Side-chain substitutions in an antibody Fv against a STAS/SEC14 domain-containing protein

The target is a bacterial STAS/SEC14 domain-containing protein: MIDLIDIGIDDALAFRVEGSITKDEMTTVLNHAREKIEAHDTIVLFEQIDSFGSVEMGALVEEFKYLFEVGISNIRKAAVLTDKKWVTKVVALEDKVFKSIEMKCFPISEREAAIAFLREA

The starting Fv, numbered sequentially along each chain: VH: QVQLQQSGPRLVRPSQTLSLTCAISGDSIKTSASWWSWIRQSPSRGLEWLGRTLYYYGWINEYAVSVKSRITVNPDTSRNQFTLQLNSVTPEDTALYYCARILGFFNPAALAYWGQGTLVTVSS VL: QSALTQPASVSGSPGQSITISCTGTSSNIGYSKEVTWYQQHPDKAPKVLLYFVNKRPSGVSSRFSGSKSGNTASLTISGLQAEDQADYHCSSTDRDVDVVFGGGTKLTVL

Co-folded model of the target and the binder:
């Protein structure tokens, strides 16, 4: 499951991941991301990851990869909220590779600290 | 389609290093974005997760606290395989050892593809 | 401590429903939906029955169902069949990224 959430930031794409991600859920998030990018020059990302299931359908994975390539150039900051240590290690590697994006992990309990980070210039 | 083939010695003396190999076919250890794991099973402790490796812009390794000081999991991309090394073994390390791959992307807890198992005896 | 507690054995007659419990802590089952159940027949590797508490992989019978409440996960097998005689293992992620297993439950079909 992937759900859009409201964090009170107009140029933010915010969502929560729990378990498996369906095609319809991914399509909804992708359409919302395209709308945000069209409305704003750059966006910030708020990703809450409670848990992962399997990602269904190879075509959906390819669409998500395409959005990430286009979205990387249009994203200036990303906050990843997780209590999973392995996700924190993944984000640390991404931050070193994708130098145009300032990326930071937060415990799920520190939602307000993550929002403050995204609001900083 | 994913197949895991194990190899390695079945008898190890106490204080030596247990070394097992898991060869992968039908998938890629580097490009699959999958966790590759070692698990063991004994009558006294049941199933026990030992460690795992993932390639994602670099290698990520994770080890169980109970063996963290003695274990290494080594990926080998050229041979599309990964190895378990467990140092300073005792008879309590006698177990049926499995390698495994996760069910789907980014879920390291659901192990769907298993090797055939290797019974390793640590004789005193 | 981080180990999950299962009953050592359960039994049932063909056609009955049985439930196997798996009790952990707030650091594993109590915090995460990453709960997996495995079936293991003699001399075979474990096979995933359920993942993410209650999701069935393709090819797993709808007779297998799962739930969790608080620190306890449950596997229910309805319409018990002779082929269901096996060992059953639960697992969960732990807050510190470890995968922890239960001790296993031997199911006997009478």
């Amino acid at each position: 499951m992937i759900d859009l959430i409201d964090i009170g930031i107009d140029d933010a794409l915010a969502f929560r991941v729990e378990g498996s991600i369906t095609k319809d859920e991914m399509t909804t998030v992708l359409n919302h991301a395209r709308e945000k990018i069209e409305a704003h020059d750059t966006i910030v990302l708020f990703e809450q990851i409670d848990s992962f299931g399997s990602v269904e359908m190879g075509a959906l994975v390819e669409e998500f990869k395409y959005l990430f390539e286009v979205g990387i150039s249009n994203i200036r900051k990303a906050a990843v909220l997780t209590d999973k240590k392995w996700v924190t290690k993944v984000v640390a590697l991404e931050d070193k590779v994708f130098k145009s994006i300032e990326m930071k992990c937060f415990p799920i309990s520190e939602r307000e600290a993550a929002i403050a980070f995204l609001r900083e210039a | 389609q994913v197949q895991l083939q194990q190899s390695g010695p079945r008898l190890v003396r106490p204080s030596q290093t247990l070394s097992l190999t898991c060869a992968i076919s039908g998938d890629s250890i580097k490009t699959s974005a999958s966790w590759w794991s070692w698990i063991r099973q004994s009558p006294s402790r049941g199933l026990e997760w030992l460690g795992r490796t993932l390639y994602y812009y670099g290698w990520i390794n994770e080890y169980a606290v109970s063996v963290k000081s003695r274990i290494t999991v080594n990926p080998d991309t050229s041979r599309n395989q990964f190895t378990l090394q467990l140092n300073s073994v005792t008879p309590e390390d006698t177990a049926l050892y499995y390698c495994a791959r996760i069910l789907g992307f980014f879920n390291p807890a659901a192990l769907a593809y298993w090797g055939q198992g290797t019974l390793v005896t640590v004789s005193s | 401590q981080s180990a999950l507690t299962q009953p050592a054995s359960v039994s049932g007659s063909p056609g009955q429903s049985i439930t196997i419990s798996c009790t952990g802590t707030s650091s594993n089952i109590g915090y995460s939906k990453e709960v997996t159940w495995y079936q293991q027949h003699p001399d075979k590797a474990p096979k995933v029955l359920l993942y993410f508490v209650n999701k069935r992989p393709s090819g797993v019978s709808s007779r297998f169902s799962g739930s969790k409440s608080g620190n306890t996960a449950s596997l229910t097998i309805s319409g018990l069949q002779a082929e269901d005689q096996a060992d059953y293992h639960c697992s969960s992620t732990d807050r510190d990224v470890d995968v922890v297993f239960g001790g296993g439950t031997k199911l006997t079909v009478l």

All structures and changes in binding described here are computational predictions, and none has been checked by measurement.

The first variant is VL Lys55Asn, in CDR-L2, where the lysine has no steady contact with the target. With the starting design as the point of comparison, the predicted binding outcome is a loss. The variant cannot be placed reliably on the target, so contacts offer no explanation. The starting design remains the current lead.

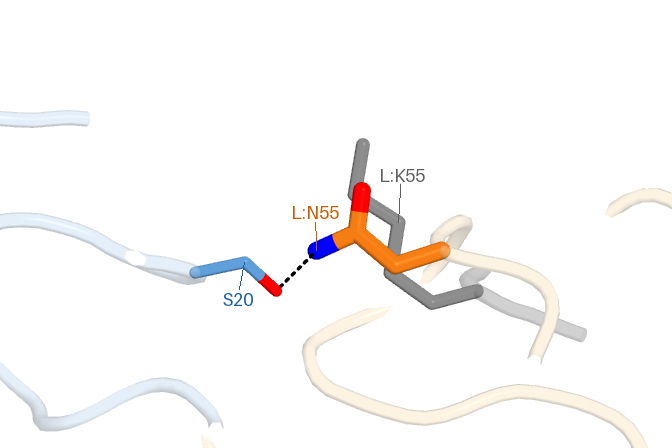
VL Lys55Asn near target Ser20, with the old side chain gray, the new one orange and the target blue. Dashes in these pictures mark polar contacts in a single prediction; a bond that most other predictions lack is treated as absent in the text.

Next comes VH Arg52Leu/VL Tyr51Leu. The CDR-H2 arginine grazes target Trp86, and the framework tyrosine grazes target Ser20 and Ser54. Given this pair, binding is expected to diminish, and neither substitution is kept. No dependable complex emerges. Either original residue may help support the binding loops, but their effects cannot be separated.

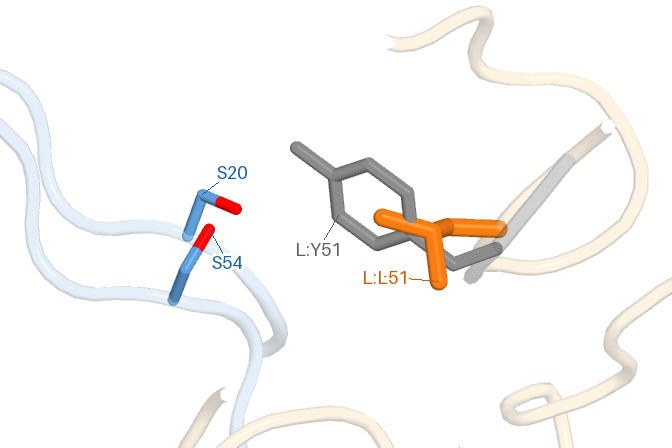
VL Tyr51Leu, laid onto the earlier design's pose, with target Ser20 and Ser54.

VL Phe52Tyr adds a hydroxyl to a CDR-L2 ring that rests against target Glu18, Gly19 and Ser51. Modeling suggests that the binder loses affinity, so phenylalanine stays. The variant's placement is uncertain, but perhaps this arrangement of the interface gives the hydroxyl no partner to repay the cost of shedding water.

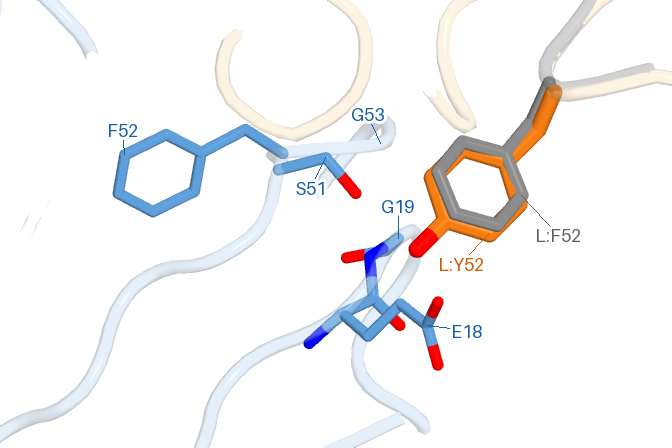
VL Phe52Tyr, laid onto the earlier design's pose, with target Glu18, Gly19, Ser51, Phe52 and Gly53.

VH Gly104Thr/VL Lys55Asn changes a CDR-H3 glycine that brushes target Ser54, together with the noncontacting CDR-L2 lysine. Against the current lead, the predicted outcome is a gain, and both substitutions are carried forward. VL Asn55 hydrogen-bonds to target Ser54, while VH Thr104 makes no lasting contact. VH Phe106 picks up target Val55, although VL Ser32 and Thr93 lose their hydrogen bonds to target Lys84 and VL Lys33 stops packing against target Glu18. Since the asparagine alone is unfavorable, the threonine makes the difference, possibly by restricting a flexible loop and shifting how the Fv sits.

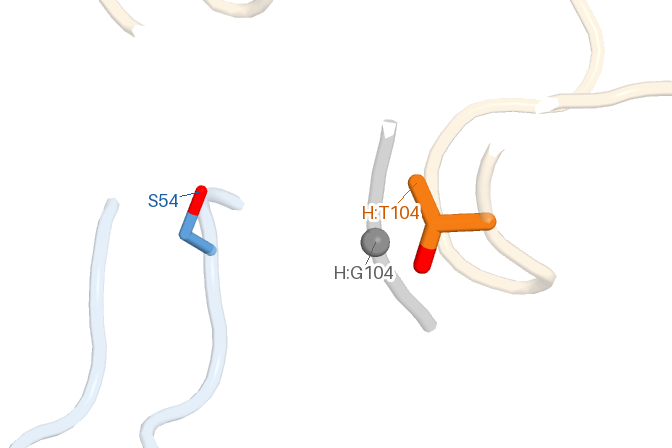
VH Gly104Thr with target Ser54.

VH Tyr57Arg/VL Phe52Leu replaces two aromatic rings. The CDR-H2 tyrosine lies against target Glu94, Val97 and Phe98, and the phenylalanine now lies against target Phe52 and Gly53. Binding is expected to be greatly diminished, and the current lead stands. There is no trustworthy structure, but arginine plausibly suits the nonpolar patch poorly despite the nearby glutamate, and leucine lacks a flat face to lay along the target loop.

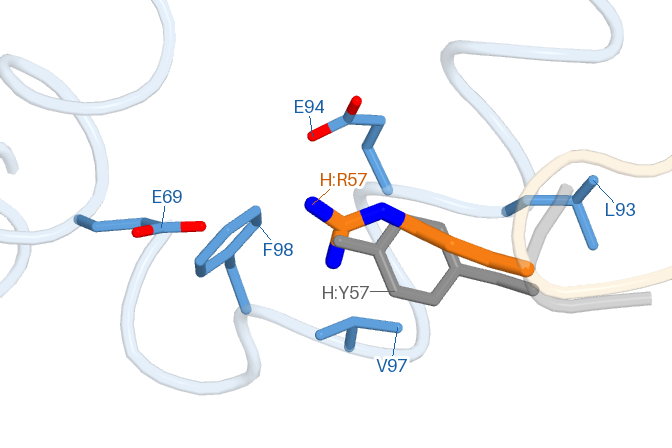
VH Tyr57Arg with target Glu69, Leu93, Glu94, Val97 and Phe98.

VL Phe52Thr/Arg95Asp alters the same ring over target Phe52 and Gly53, and reverses the charge of a CDR-L3 residue that skims target Lys85. Modeling suggests a large loss of affinity, and the pair is dropped. No clear binding geometry results. Aspartate should be compatible with a neighboring lysine, so the missing ring is the likelier cause, though it is not tested alone.

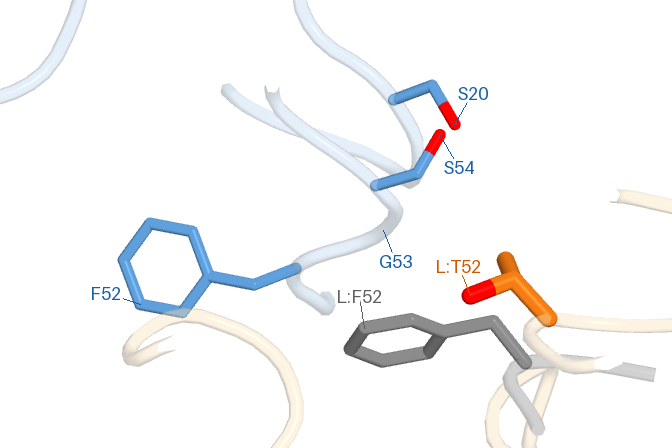
VL Phe52Thr with target Ser20, Phe52, Gly53 and Ser54.

VH Ser34Ala removes a hydroxyl from a CDR-H1 residue with no regular target contact. Compared with the current lead, the predicted outcome is a wash, and serine is retained. Alanine makes no steady contact either, which suggests that the hydroxyl contributes little.

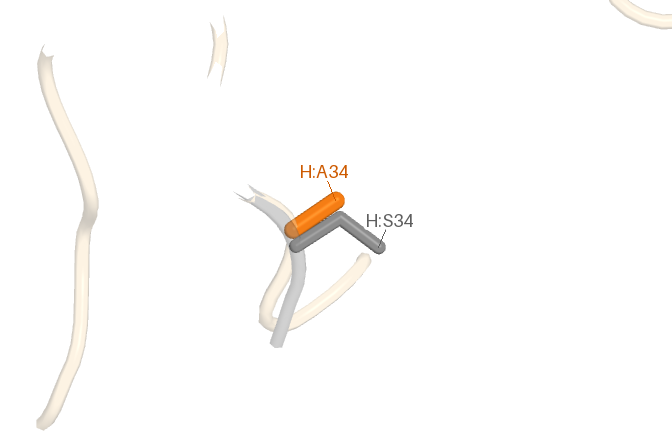
VH Ser34Ala, with no target residue close enough to draw.

VL Glu34Asp shortens the CDR-L1 side chain that forms a salt bridge with target Lys84. Given this substitution, much weaker binding is expected, so glutamate stays. The complex cannot be modeled with confidence. Because the charge is unchanged, reach probably matters: one methylene fewer may leave the carboxylate too far from the lysine.

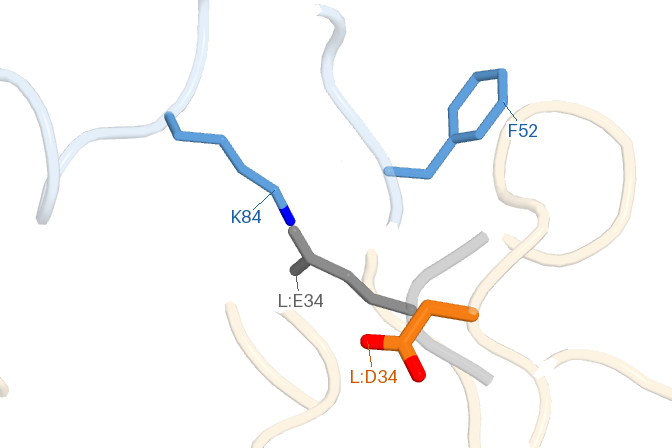
VL Glu34Asp with target Phe52 and Lys84.

In VH Phe105Leu/VL Asp96Pro, the original CDR-H3 phenylalanine presses against target Trp86, and the CDR-L3 aspartate lightly contacts target Lys85. Modeling suggests that affinity falls sharply, and neither change is kept. The new contacts are unresolved. Leucine may cover the tryptophan less well, while proline removes a negative charge near a lysine and could distort its loop.

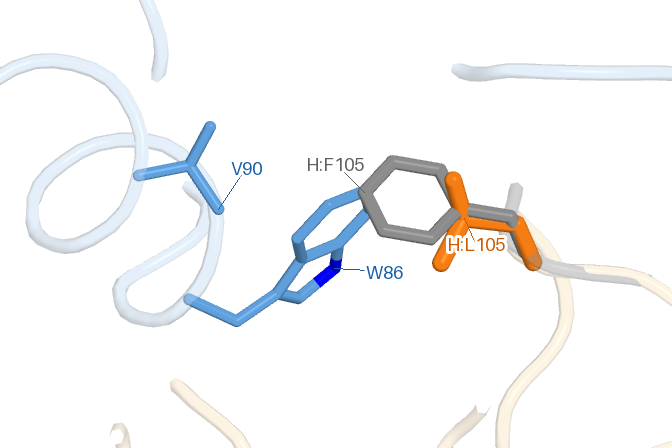
VH Phe105Leu, laid onto the earlier design's pose, with target Trp86 and Val90.

VL Phe52Gln/Asn55Gln exchanges the ring on target Phe52 and Gly53 for an amide, and lengthens the side chain that hydrogen-bonds to target Ser54. The predicted outcome is a large loss relative to the current lead, which stays in place. Without a reliable structure, we can only infer that lost ring packing, a misplaced hydrogen bond or both are responsible.

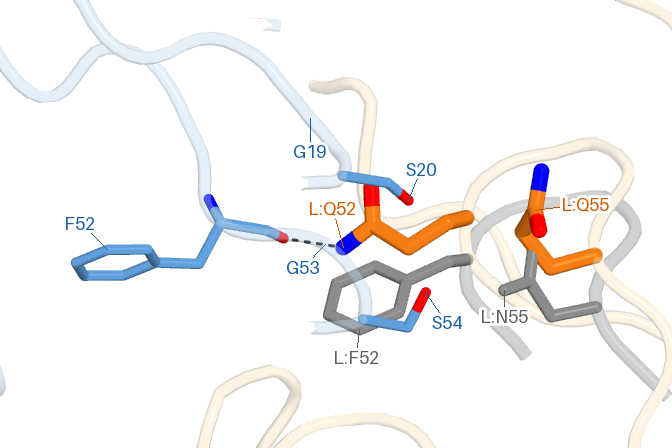
VL Phe52Gln/Asn55Gln with target Gly19, Ser20, Phe52, Gly53 and Ser54.

VL Asn28Asp puts a negative charge at a CDR-L1 position that has no persistent target contact. Binding is expected to improve, and this variant becomes the current lead. The aspartate makes no steady contact either. Elsewhere, VL Asp96 gains a salt bridge with target Lys85 and VL Lys33 settles against target Ser51, while a backbone hydrogen bond between VH Asn61 and target Lys89 disappears. The effect seems indirect, perhaps through loop shape or longer-range attraction to target Lys84 and Lys85.

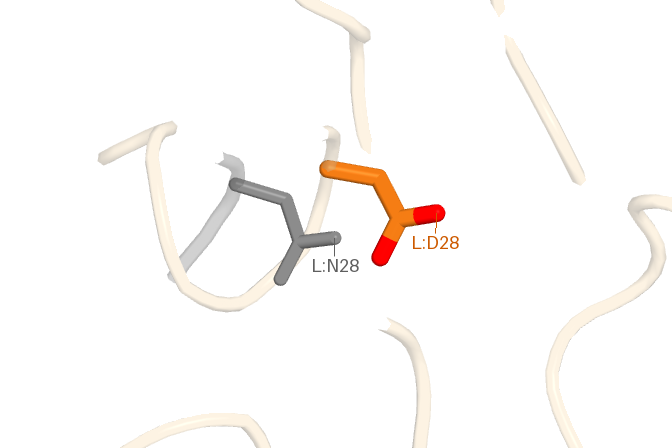
VL Asn28Asp, with no target residue near enough to show.

VH Tyr56Leu/Ile102Ser replaces a CDR-H2 tyrosine that lies against target Val90 and Glu94, hydrogen-bonding to the latter, and a CDR-H3 isoleucine without a steady target contact. Modeling suggests that the binder gains affinity, and both substitutions join the current lead. VH Leu56 keeps only the contact with target Val90, and VH Ser102 does not engage the target. VH Phe105 now reaches target Val90, VH Glu62 packs against target Lys89, and VH Asn107 hydrogen-bonds to the backbone of target Phe52, while VL Lys33 leaves target Ser51. The smaller side chains may let VH seat more closely, but neither can be credited alone.

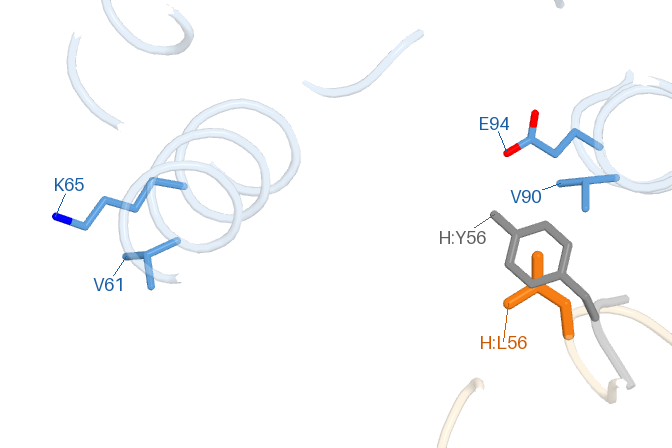
VH Tyr56Leu with target Val61, Lys65, Val90 and Glu94.

VL Phe52Tyr is now made in this background, where the ring contacts target Gly19, Ser51, Phe52 and Gly53. The predicted outcome is a gain over the current lead, and tyrosine is carried forward. It preserves that packing and adds hydrogen bonds to target Ser51 and the backbone of target Gly19. The same substitution is unfavorable in the starting design, so the intervening changes have probably positioned the ring where its hydroxyl can find partners.

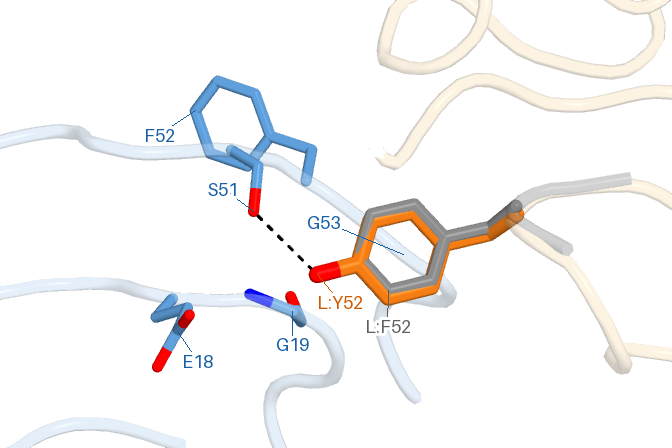
VL Phe52Tyr with target Glu18, Gly19, Ser51, Phe52 and Gly53.

VH Tyr57His/VL Tyr52Trp changes the tyrosine covering target Leu93, Glu94, Val97 and Phe98, and the one hydrogen-bonded to target Gly19 and Ser51. Given this pair, binding is expected to be far weaker, and both tyrosines stay. No convincing placement is found. Histidine offers less nonpolar surface, and tryptophan is bulkier and lacks the hydroxyl, so aromatic character alone seems insufficient at one or both sites.

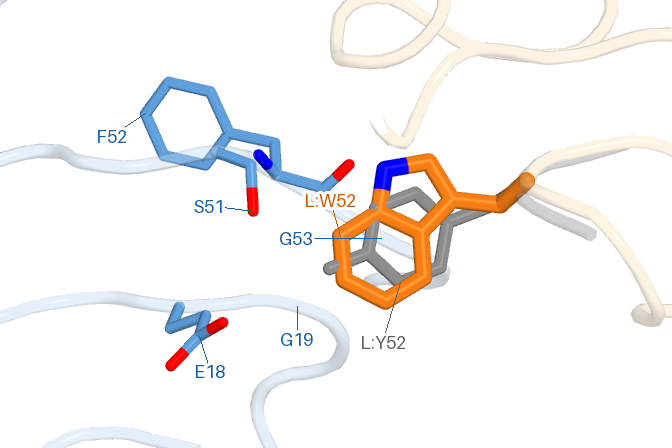
VL Tyr52Trp with target Glu18, Gly19, Ser51, Phe52 and Gly53.

VH Gly58Met adds a long side chain to a CDR-H2 position in glancing contact with target Leu93. Modeling suggests a steep loss of affinity, so glycine is retained. The bound geometry is uncertain, but methionine may crowd the target helix, or the loop may need backbone angles that favor glycine.

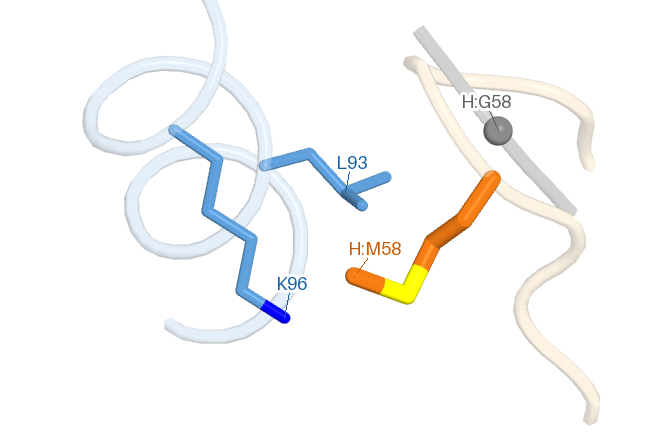
VH Gly58Met, laid onto the earlier design's pose, with target Leu93 and Lys96.

The best design overall carries VH Tyr56Leu/Ile102Ser/Gly104Thr and VL Asn28Asp/Phe52Tyr/Lys55Asn. It is predicted to bind far better than the start, and its interface is modeled with confidence.

Its sequence: VH: QVQLQQSGPRLVRPSQTLSLTCAISGDSIKTSASWWSWIRQSPSRGLEWLGRTLYLYGWINEYAVSVKSRITVNPDTSRNQFTLQLNSVTPEDTALYYCARSLTFFNPAALAYWGQGTLVTVSS VL: QSALTQPASVSGSPGQSITISCTGTSSDIGYSKEVTWYQQHPDKAPKVLLYYVNNRPSGVSSRFSGSKSGNTASLTISGLQAEDQADYHCSSTDRDVDVVFGGGTKLTVL

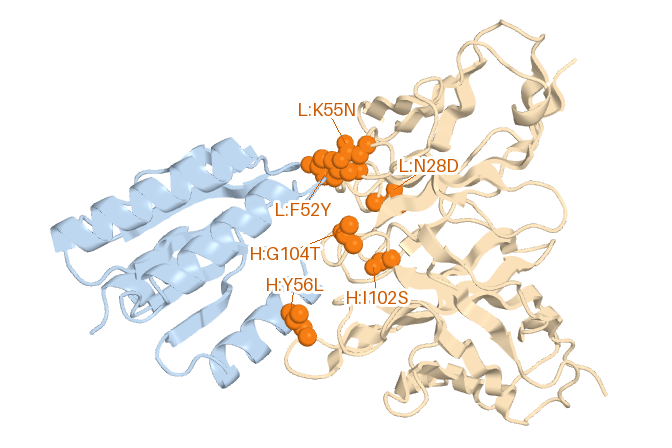
The final complex, with the target pale blue, the binder pale orange and the side chains that differ from the start as orange spheres.

For this target, the predictions favor aromatic and aliphatic side chains along the helical face. VH Trp35, Phe105 and Pro108 surround target Trp86, VH Leu56 and Ile60 meet target Val90, and VH Tyr57 covers target Leu93, Val97 and Phe98. The target loop from Ser51 to Val55 suits rings and well-placed hydrogen bonds, supplied by VH Phe106 and Asn107 and by VL Tyr52. Complementary charges complete the interface: VH Glu62, VL Glu34 and VL Asp96 pair with target Lys89, Lys84 and Lys85, respectively, and VL Lys33 pairs with target Glu18.

The predictions disfavor shortening VL Glu34 and putting methionine at VH Gly58. They also argue against shrinking or removing the rings at VH 57, VH 105 and VL 52, although that evidence comes from paired substitutions. VL Tyr52 and VL Asn55 appear in improved designs only alongside other changes, so each should be judged in the background that will carry it.